Engineer: A phenylalanine stands out near the end of a helix in this site on the target, a DUF732 domain-containing protein from Mycobacteriaceae. We start with a 69-residue minibinder.

Target: MITHLNRLLATCGLASIGLIAAAPAQADQYDFVADLDSNGVLYSSILDVIDQGKMACRLMRSGAGVPAALNFVSRGGYSDFETGIIVADASIYMCPDTQPVVRAFLHPAGNGNTST

Starting binder: NSLDEALATVGREAYRGLEEILETRPPRPNRKRREAIERFFEDFYAENGDEGTPELLDERFRELKARLQ

Structure prediction before any mutation:
């Protein structure tokens, strides 16, 4: 006689959240620093500049805007030019969802560009 | 106009820094430097655990950066 074991083995699925939790922030911050180096940004602390990029992202995501992010980063002892580089690189590598905010700041829709 | 308002808000030099990066085509990852930085962090925490001091990390990284130049 055939046994009618209807016990389906519980398969481990959808536990991928624990596997992925570590990945993107660390890789993004390494690309962030590498691009700062390529552009000649002089930071005295790699830990501080990473944290400043992360805070710039939090400010832009919260709706505080690009000037608030620039003002925060400027307190880290960078030139104004370097401050702009840091915020831009953060928006590229750490928080790409903020790119529309930063681009709108750079290229505000002028009054004459309400086209058809 | 709107560009003049942006420059007045954040200053000319910070605006130039944003523009320099965001108008560069396309972002080019420096794979060698990224990997060197990643390896530095892995080696540092493997040697010192989660309790390595920030001052020690910054000092060691400054030595690495001098060699990469």
């Amino acid at each position: 006689m055939i046994t009618h074991l209807n016990r389906l083995l519980a398969t481990c699925g959808l536990a991928s959240i624990g596997l992925i939790a570590a990945a993107p922030a660390q890789a993004d911050q390494y690309d962030f620093v590498a691009d700062l180096d390529s552009n000649g940004v002089l930071y005295s602390s790699i830990l501080d500049v990473i944290d400043q990029g992360k805070m710039a992202c939090r400010l832009m995501r919260s709706g505080a805007g690009v000037p608030a992010a620039l003002n925060f980063v400027s307190r880290g002892g960078y030139s104004d030019f370097e401050t702009g580089i840091i915020v831009a690189d953060a928006s590229i590598y750490m928080c790409p969802d903020t790119q529309p905010v930063v681009r709108a700041f750079l290229h505000p829709a002028g009054n004459g560009n309400t086209s058809t | 106009n709107s560009l003049d308002e942006a420059l007045a808000t954040v200053g000319r030099e910070a605006y130039r820094g944003l523009e320099e990066i965001l108008e560069t085509r396309p972002p080019r990852p420096n794979r060698k430097r990224r990997e060197a930085i990643e390896r530095f962090f892995e080696d540092f925490y493997a040697e010192n655990g989660d309790e390595g001091t920030p001052e020690l990390l910054d000092e060691r990284f400054r030595e690495l950066k001098a060699r990469l130049q």

How do they meet?

Analyst: Every structure and binding outcome here is a prediction from a modeled interface, with nothing measured. The phenylalanine is target F105. Binder helices 1 and 2 cover a largely nonpolar patch that includes it and L70, A88 and L106. Helices 3 and 4 cover target Y30, I46 and L47, with charged partners at the rim.

Engineer: True or false: the L57Q variant would outperform the starting binder.

Analyst: False, it is predicted to underperform. Leucine and glutamine at this helix 4 position both rest on target L47, but a polar amide is probably a poorer partner for that hydrocarbon side chain. The starting binder remains the best design so far.

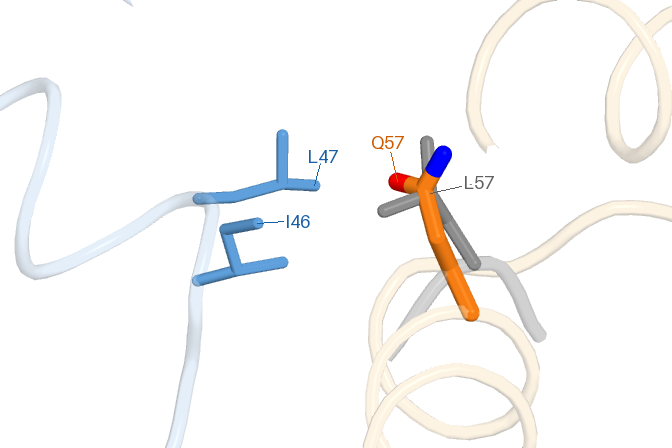
L57Q beside target I46 and L47, with the old side chain gray, the new one orange and target residues blue. In every panel, a dashed line is a polar contact in that particular model; the discussion ignores those that don't recur across predictions.

Engineer: True or false: E13Q with L18R strengthens binding.

Analyst: False; predicted binding gets much weaker. In helix 2, L18 nestles among target G84, V87, A88, F105 and L106. Arginine instead forms salt bridges with target D35 and D89, and the binder shifts. Q13 also loses the contact E13 makes with target D80. Losing the nonpolar anchor is a likely cause, though the changes come together.

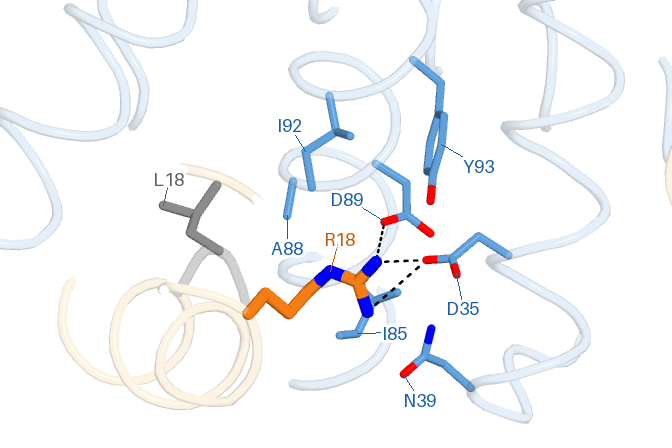
L18R near target D35, A88 and D89, with the old binder laid onto the new pose.

Engineer: Does E19R with L22F improve recognition of the target?

Analyst: No; predicted recognition is about the same, so neither is kept. Both are in helix 2. R19 leans on target L106, which E19 only grazes. F22 retains leucine's contacts with target I92, V102 and L106, gives up A88 and a backbone hydrogen bond to R103, and reaches Q99. This patch seems to tolerate a larger hydrophobic group.

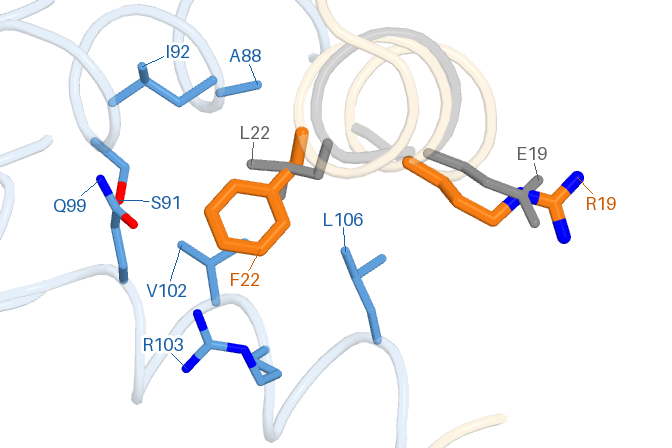
L22F and E19R near target I92, V102, R103 and L106.

Engineer: Is L22E with L57F better, worse or the same as the best design so far?

Analyst: Worse, by prediction. E22 hydrogen-bonds to target Q99 but leaves A88 and I92, while F57 touches target I46 as well as L47. A carboxylate beside target V102 and L106 is plausibly costly, but I cannot separate its effect from the phenylalanine's.

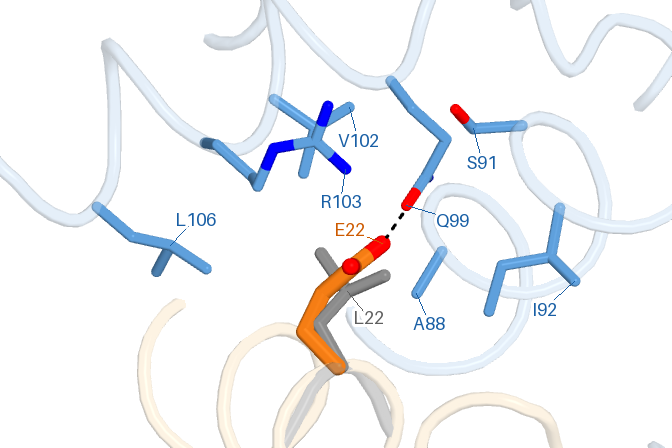
L22E near target I92, Q99, V102 and L106.

Engineer: True or false: L18R alone would outperform the best design so far.

Analyst: False, it is expected to underperform. Arginine again abandons leucine's nonpolar seat for target D35 and D89, adding a hydrogen bond to N39. The pose shifts, and binder R16 loses target F81. So L18R is harmful by itself: the salt bridges apparently cannot repay the lost packing.

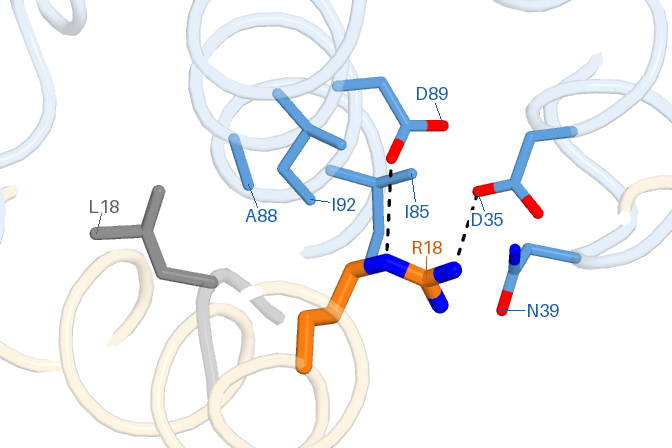
L18R near target D35, N39 and D89, with the old binder laid onto the new pose.

Engineer: True or false: L3Q with R62F strengthens binding.

Analyst: False; predicted binding is essentially unchanged, and neither is kept. Position 3, in helix 1, has no lasting target contact with either side chain. In helix 4, R62 hydrogen-bonds to the backbone of target S44, whereas F62 lies against Y43 and S44, perhaps an even trade.

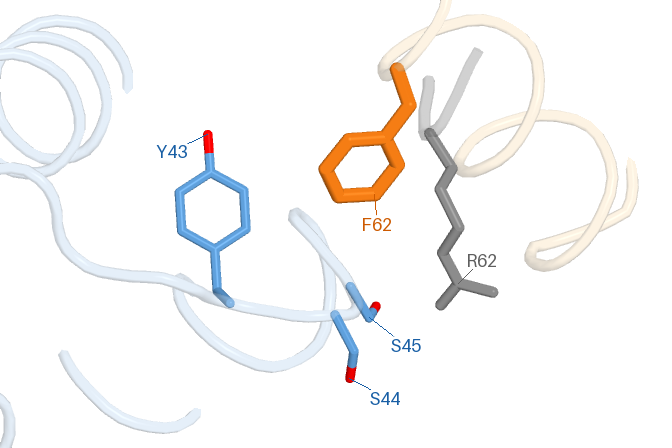
R62F beside target Y43, S44 and S45.

Engineer: Does A6N improve recognition?

Analyst: Yes, predicted recognition improves, and this becomes the best design so far. A6 in helix 1 makes no consistent contact. Asparagine reaches target F105, resting against it and hydrogen-bonding to its backbone, while binder L3 settles on target P108. Backbone groups near a helix end often have hydrogen-bonding capacity to spare, which may be why an amide suits this spot.

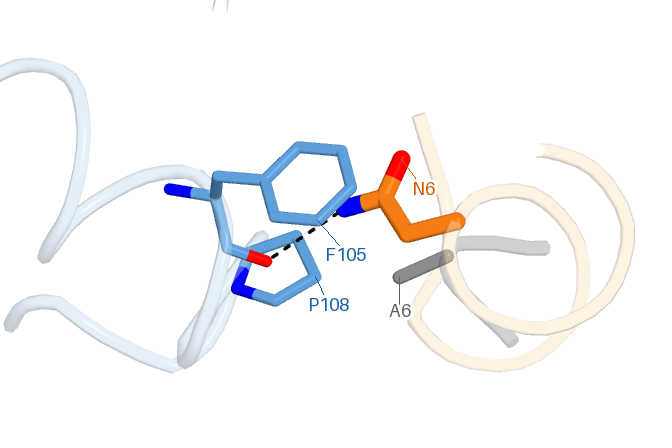
A6N beside target F105 and P108.

Engineer: With N6 in place, is F41W better, worse or the same?

Analyst: Worse, in the prediction. F41 in helix 3 sits among target Y30, I46 and L47. Tryptophan keeps those and adds I50, so the contacts do not explain the decline. The larger ring may simply fit less comfortably.

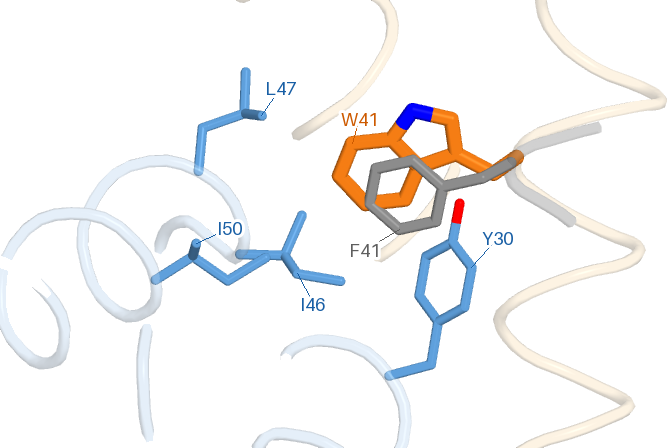
F41W among target Y30, I46, L47 and I50.

Engineer: True or false: A14R with R34N would outperform the best design so far.

Analyst: False, it is predicted to fall far short. In helix 2, position 14 swaps contact with target L70 for a salt bridge to D80. In helix 3, position 34 stays on target Y30, but its salt bridge with D31 becomes a hydrogen bond. Binder N6 also loses its hold on target F105. Either change, or both, could be responsible.

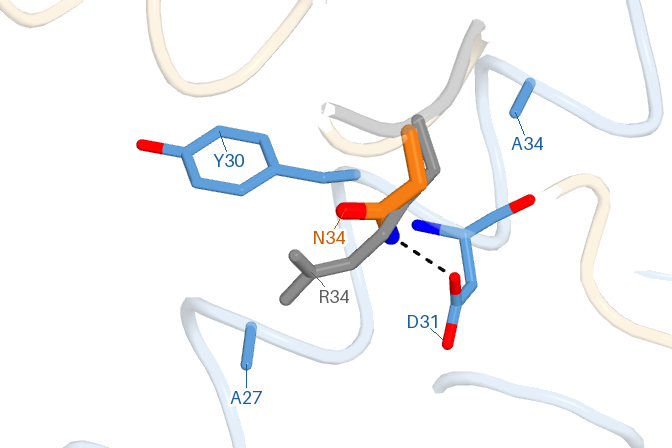
R34N near target Y30, D31 and A34.

Engineer: True or false: A66R strengthens binding.

Analyst: False; modeled binding is essentially unchanged. Neither side chain at this helix 4 position engages the target, so the added charge presumably has nothing to act on. Alanine stays.

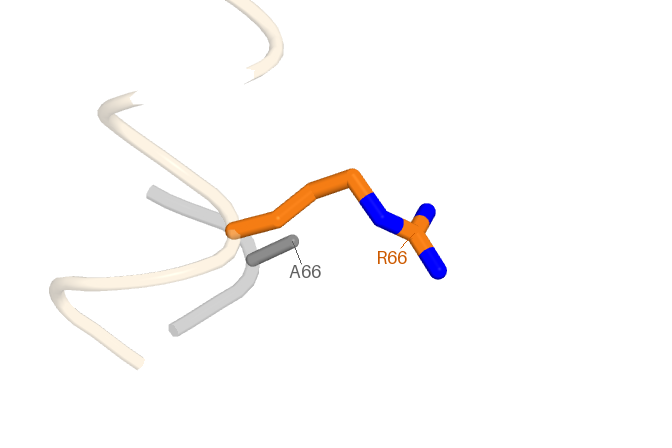
A66R, with no target residue close enough to draw.

Engineer: Does A14T improve recognition?

Analyst: No; predicted recognition is unaffected. Threonine preserves alanine's contact with target L70, touches D80 and hydrogen-bonds to its backbone. A small side chain seems to fit, though the new bond may only repay the cost of stripping water from the hydroxyl. A14 stays.

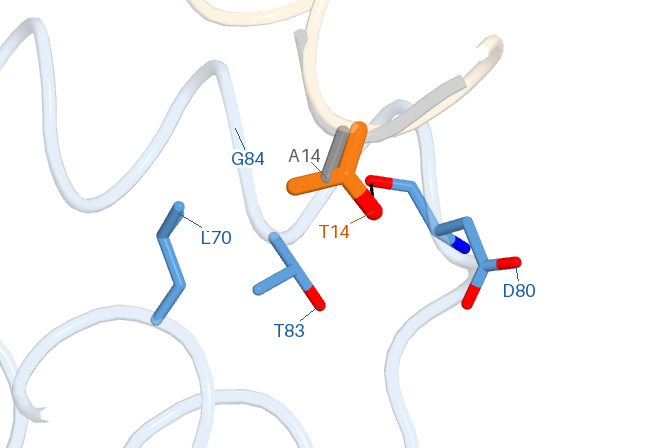
A14T near target L70, D80, T83 and G84.

Engineer: Is E13S with P27A better, worse or the same?

Analyst: About the same, as computed, so neither is kept. S13 touches target D80 as glutamate does and adds a hydrogen bond to the backbone of F81. In the loop after helix 2, P27 only brushes target I92 and Y93, and alanine loses even that. Both positions look peripheral, although opposing effects could cancel.

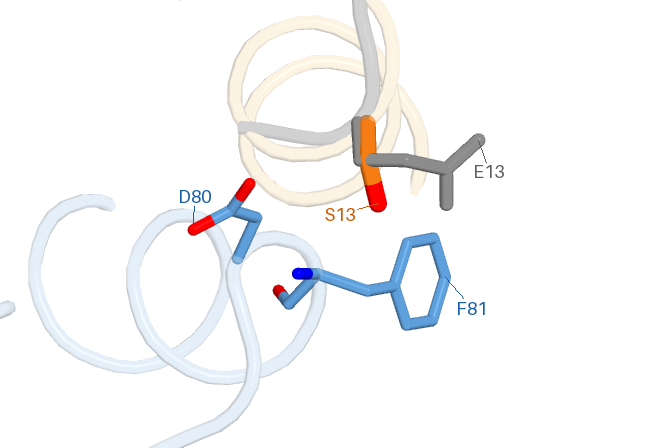
E13S beside target D80 and F81.

Engineer: True or false: the R28N variant would outperform the best design so far.

Analyst: False, the two are predicted to tie. This loop position has no persistent target contact as arginine or asparagine, which probably explains why removing the charge matters little. R28 stays.

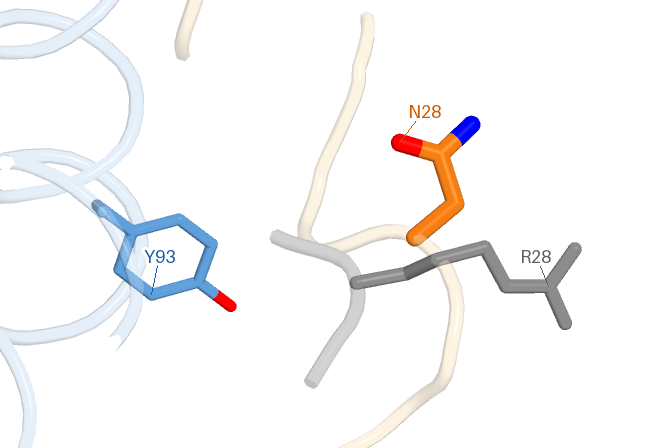
R28N with target Y93.

Engineer: True or false: Y15F with R33A strengthens binding.

Analyst: True, predicted binding improves, and the pair joins N6 in the best design so far. In helix 2, Y15 touches target L106 and hydrogen-bonds to its backbone. Phenylalanine gives up that bond but lies against both F105 and L106. In helix 3, A33 drops arginine's salt bridge with target D37 and scarcely reaches A34. Broader nonpolar packing at 15 is a plausible explanation, but neither change is tested alone.

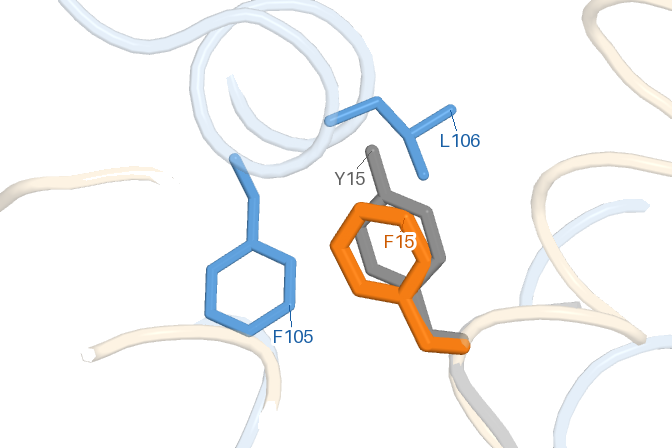
Y15F beside target F105 and L106.

Engineer: Does N1Q with K65L improve recognition?

Analyst: No, predicted recognition worsens sharply. The binder's first residue just skims target P108 either way. In helix 4, K65 has a salt bridge with target D37 and a hydrogen bond to Y43; leucine merely touches D37. Binder D58 also loses its hydrogen bonds to target S45 and the L47 backbone. I suspect the missing lysine, especially with R33 already gone, though the pairing leaves that open.

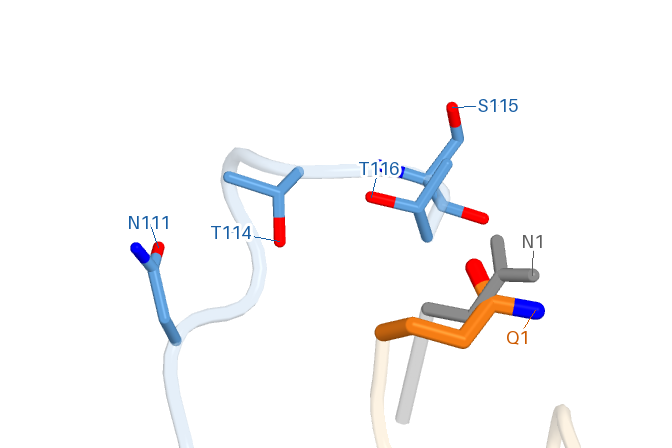
N1Q near target N111, T114, S115 and T116, with the old binder laid onto the new pose.

Engineer: Is P27G better, worse or the same?

Analyst: The same, near enough, in the model. Proline and glycine both make only glancing contact with target Y93. As with alanine earlier, the interface seems to depend little on this loop's proline, which stays.

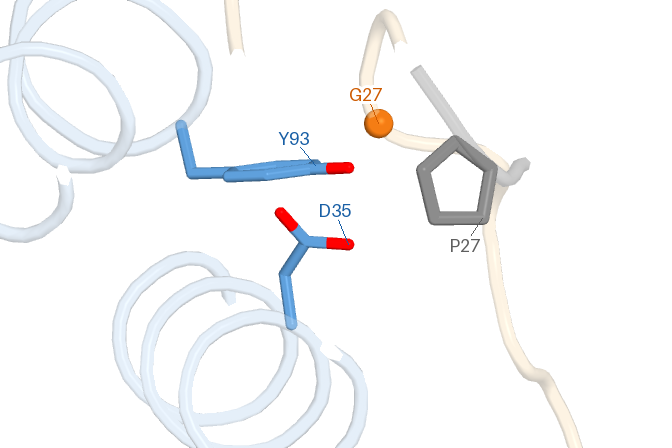
P27G near target D35 and Y93.

Engineer: True or false: the L22P variant would outperform the best design so far.

Analyst: False, it is expected to do far worse. L22 touches target A88, I92, V102, R103 and L106, with a backbone hydrogen bond to R103. Proline hardly reaches I92, and neighboring binder E23 loses its salt bridge with R103. Proline lacks both leucine's reach and a backbone NH, so it probably vacates the patch and distorts helix 2.

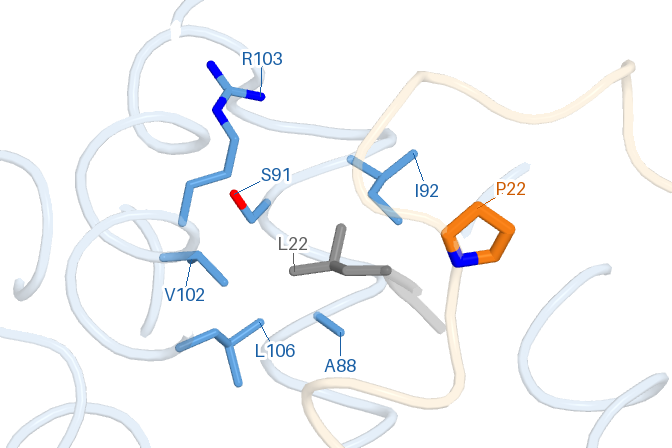
L22P near target A88, I92, V102, R103 and L106.

Engineer: True or false: N6H with E23A strengthens binding.

Analyst: False; predicted binding gets much weaker. Histidine keeps asparagine's contact and backbone hydrogen bond with target F105, and adds P108. Alanine at 23, in helix 2, loses glutamate's salt bridge with target R103, its hydrogen bond to H107 and its packing on L106. That points toward E23A, without clearing histidine.

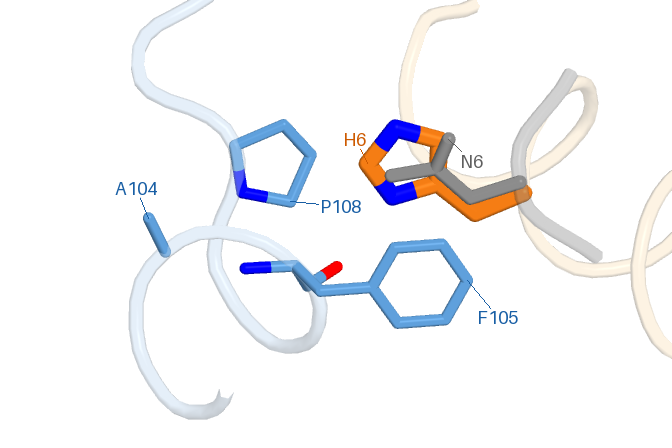
N6H near target A104, F105 and P108, with the old binder laid onto the new pose.

Engineer: Which design is best overall?

Analyst: The one carrying A6N, Y15F and R33A. It is predicted to bind better than the start, with a confidently modeled interface.

Final binder: NSLDENLATVGREAFRGLEEILETRPPRPNRKAREAIERFFEDFYAENGDEGTPELLDERFRELKARLQ

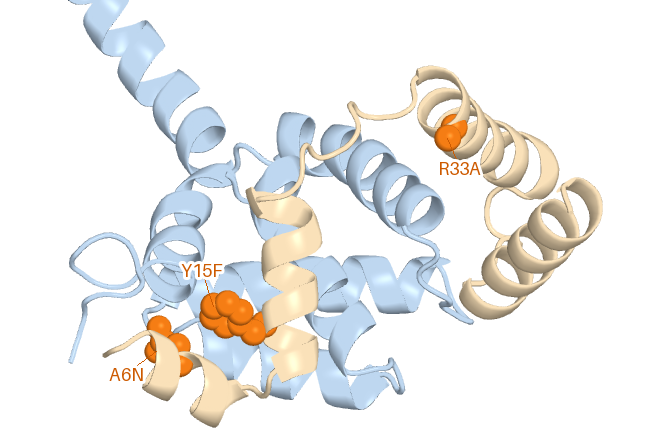
The whole final complex, with the target pale blue, the binder pale orange and the side chains that differ from the start as orange spheres.

Engineer: What does this target want from a binder?

Analyst: The predictions favor a nonpolar core on each patch. On one, binder L18 and L22 cover the surface around target A88 and L106, with phenylalanine apparently tolerated at 22. F15, favored together with A33, lies on target F105 and L106, and a small residue at 14 meets L70. On the other, F41 and L57 cover the area around target L47.

At the rim, they favor asparagine at 6 to reach the backbone of target F105. Paired changes also suggest keeping binder E23 for target R103 and H107, R34 for D31, and K65 for D37 and Y43. Positions 27, 28 and 66 appear permissive.

They disfavor arginine at 18, proline and probably glutamate at 22, tryptophan at 41 and glutamine at 57. In these models, a new salt bridge is a poor exchange for established nonpolar packing.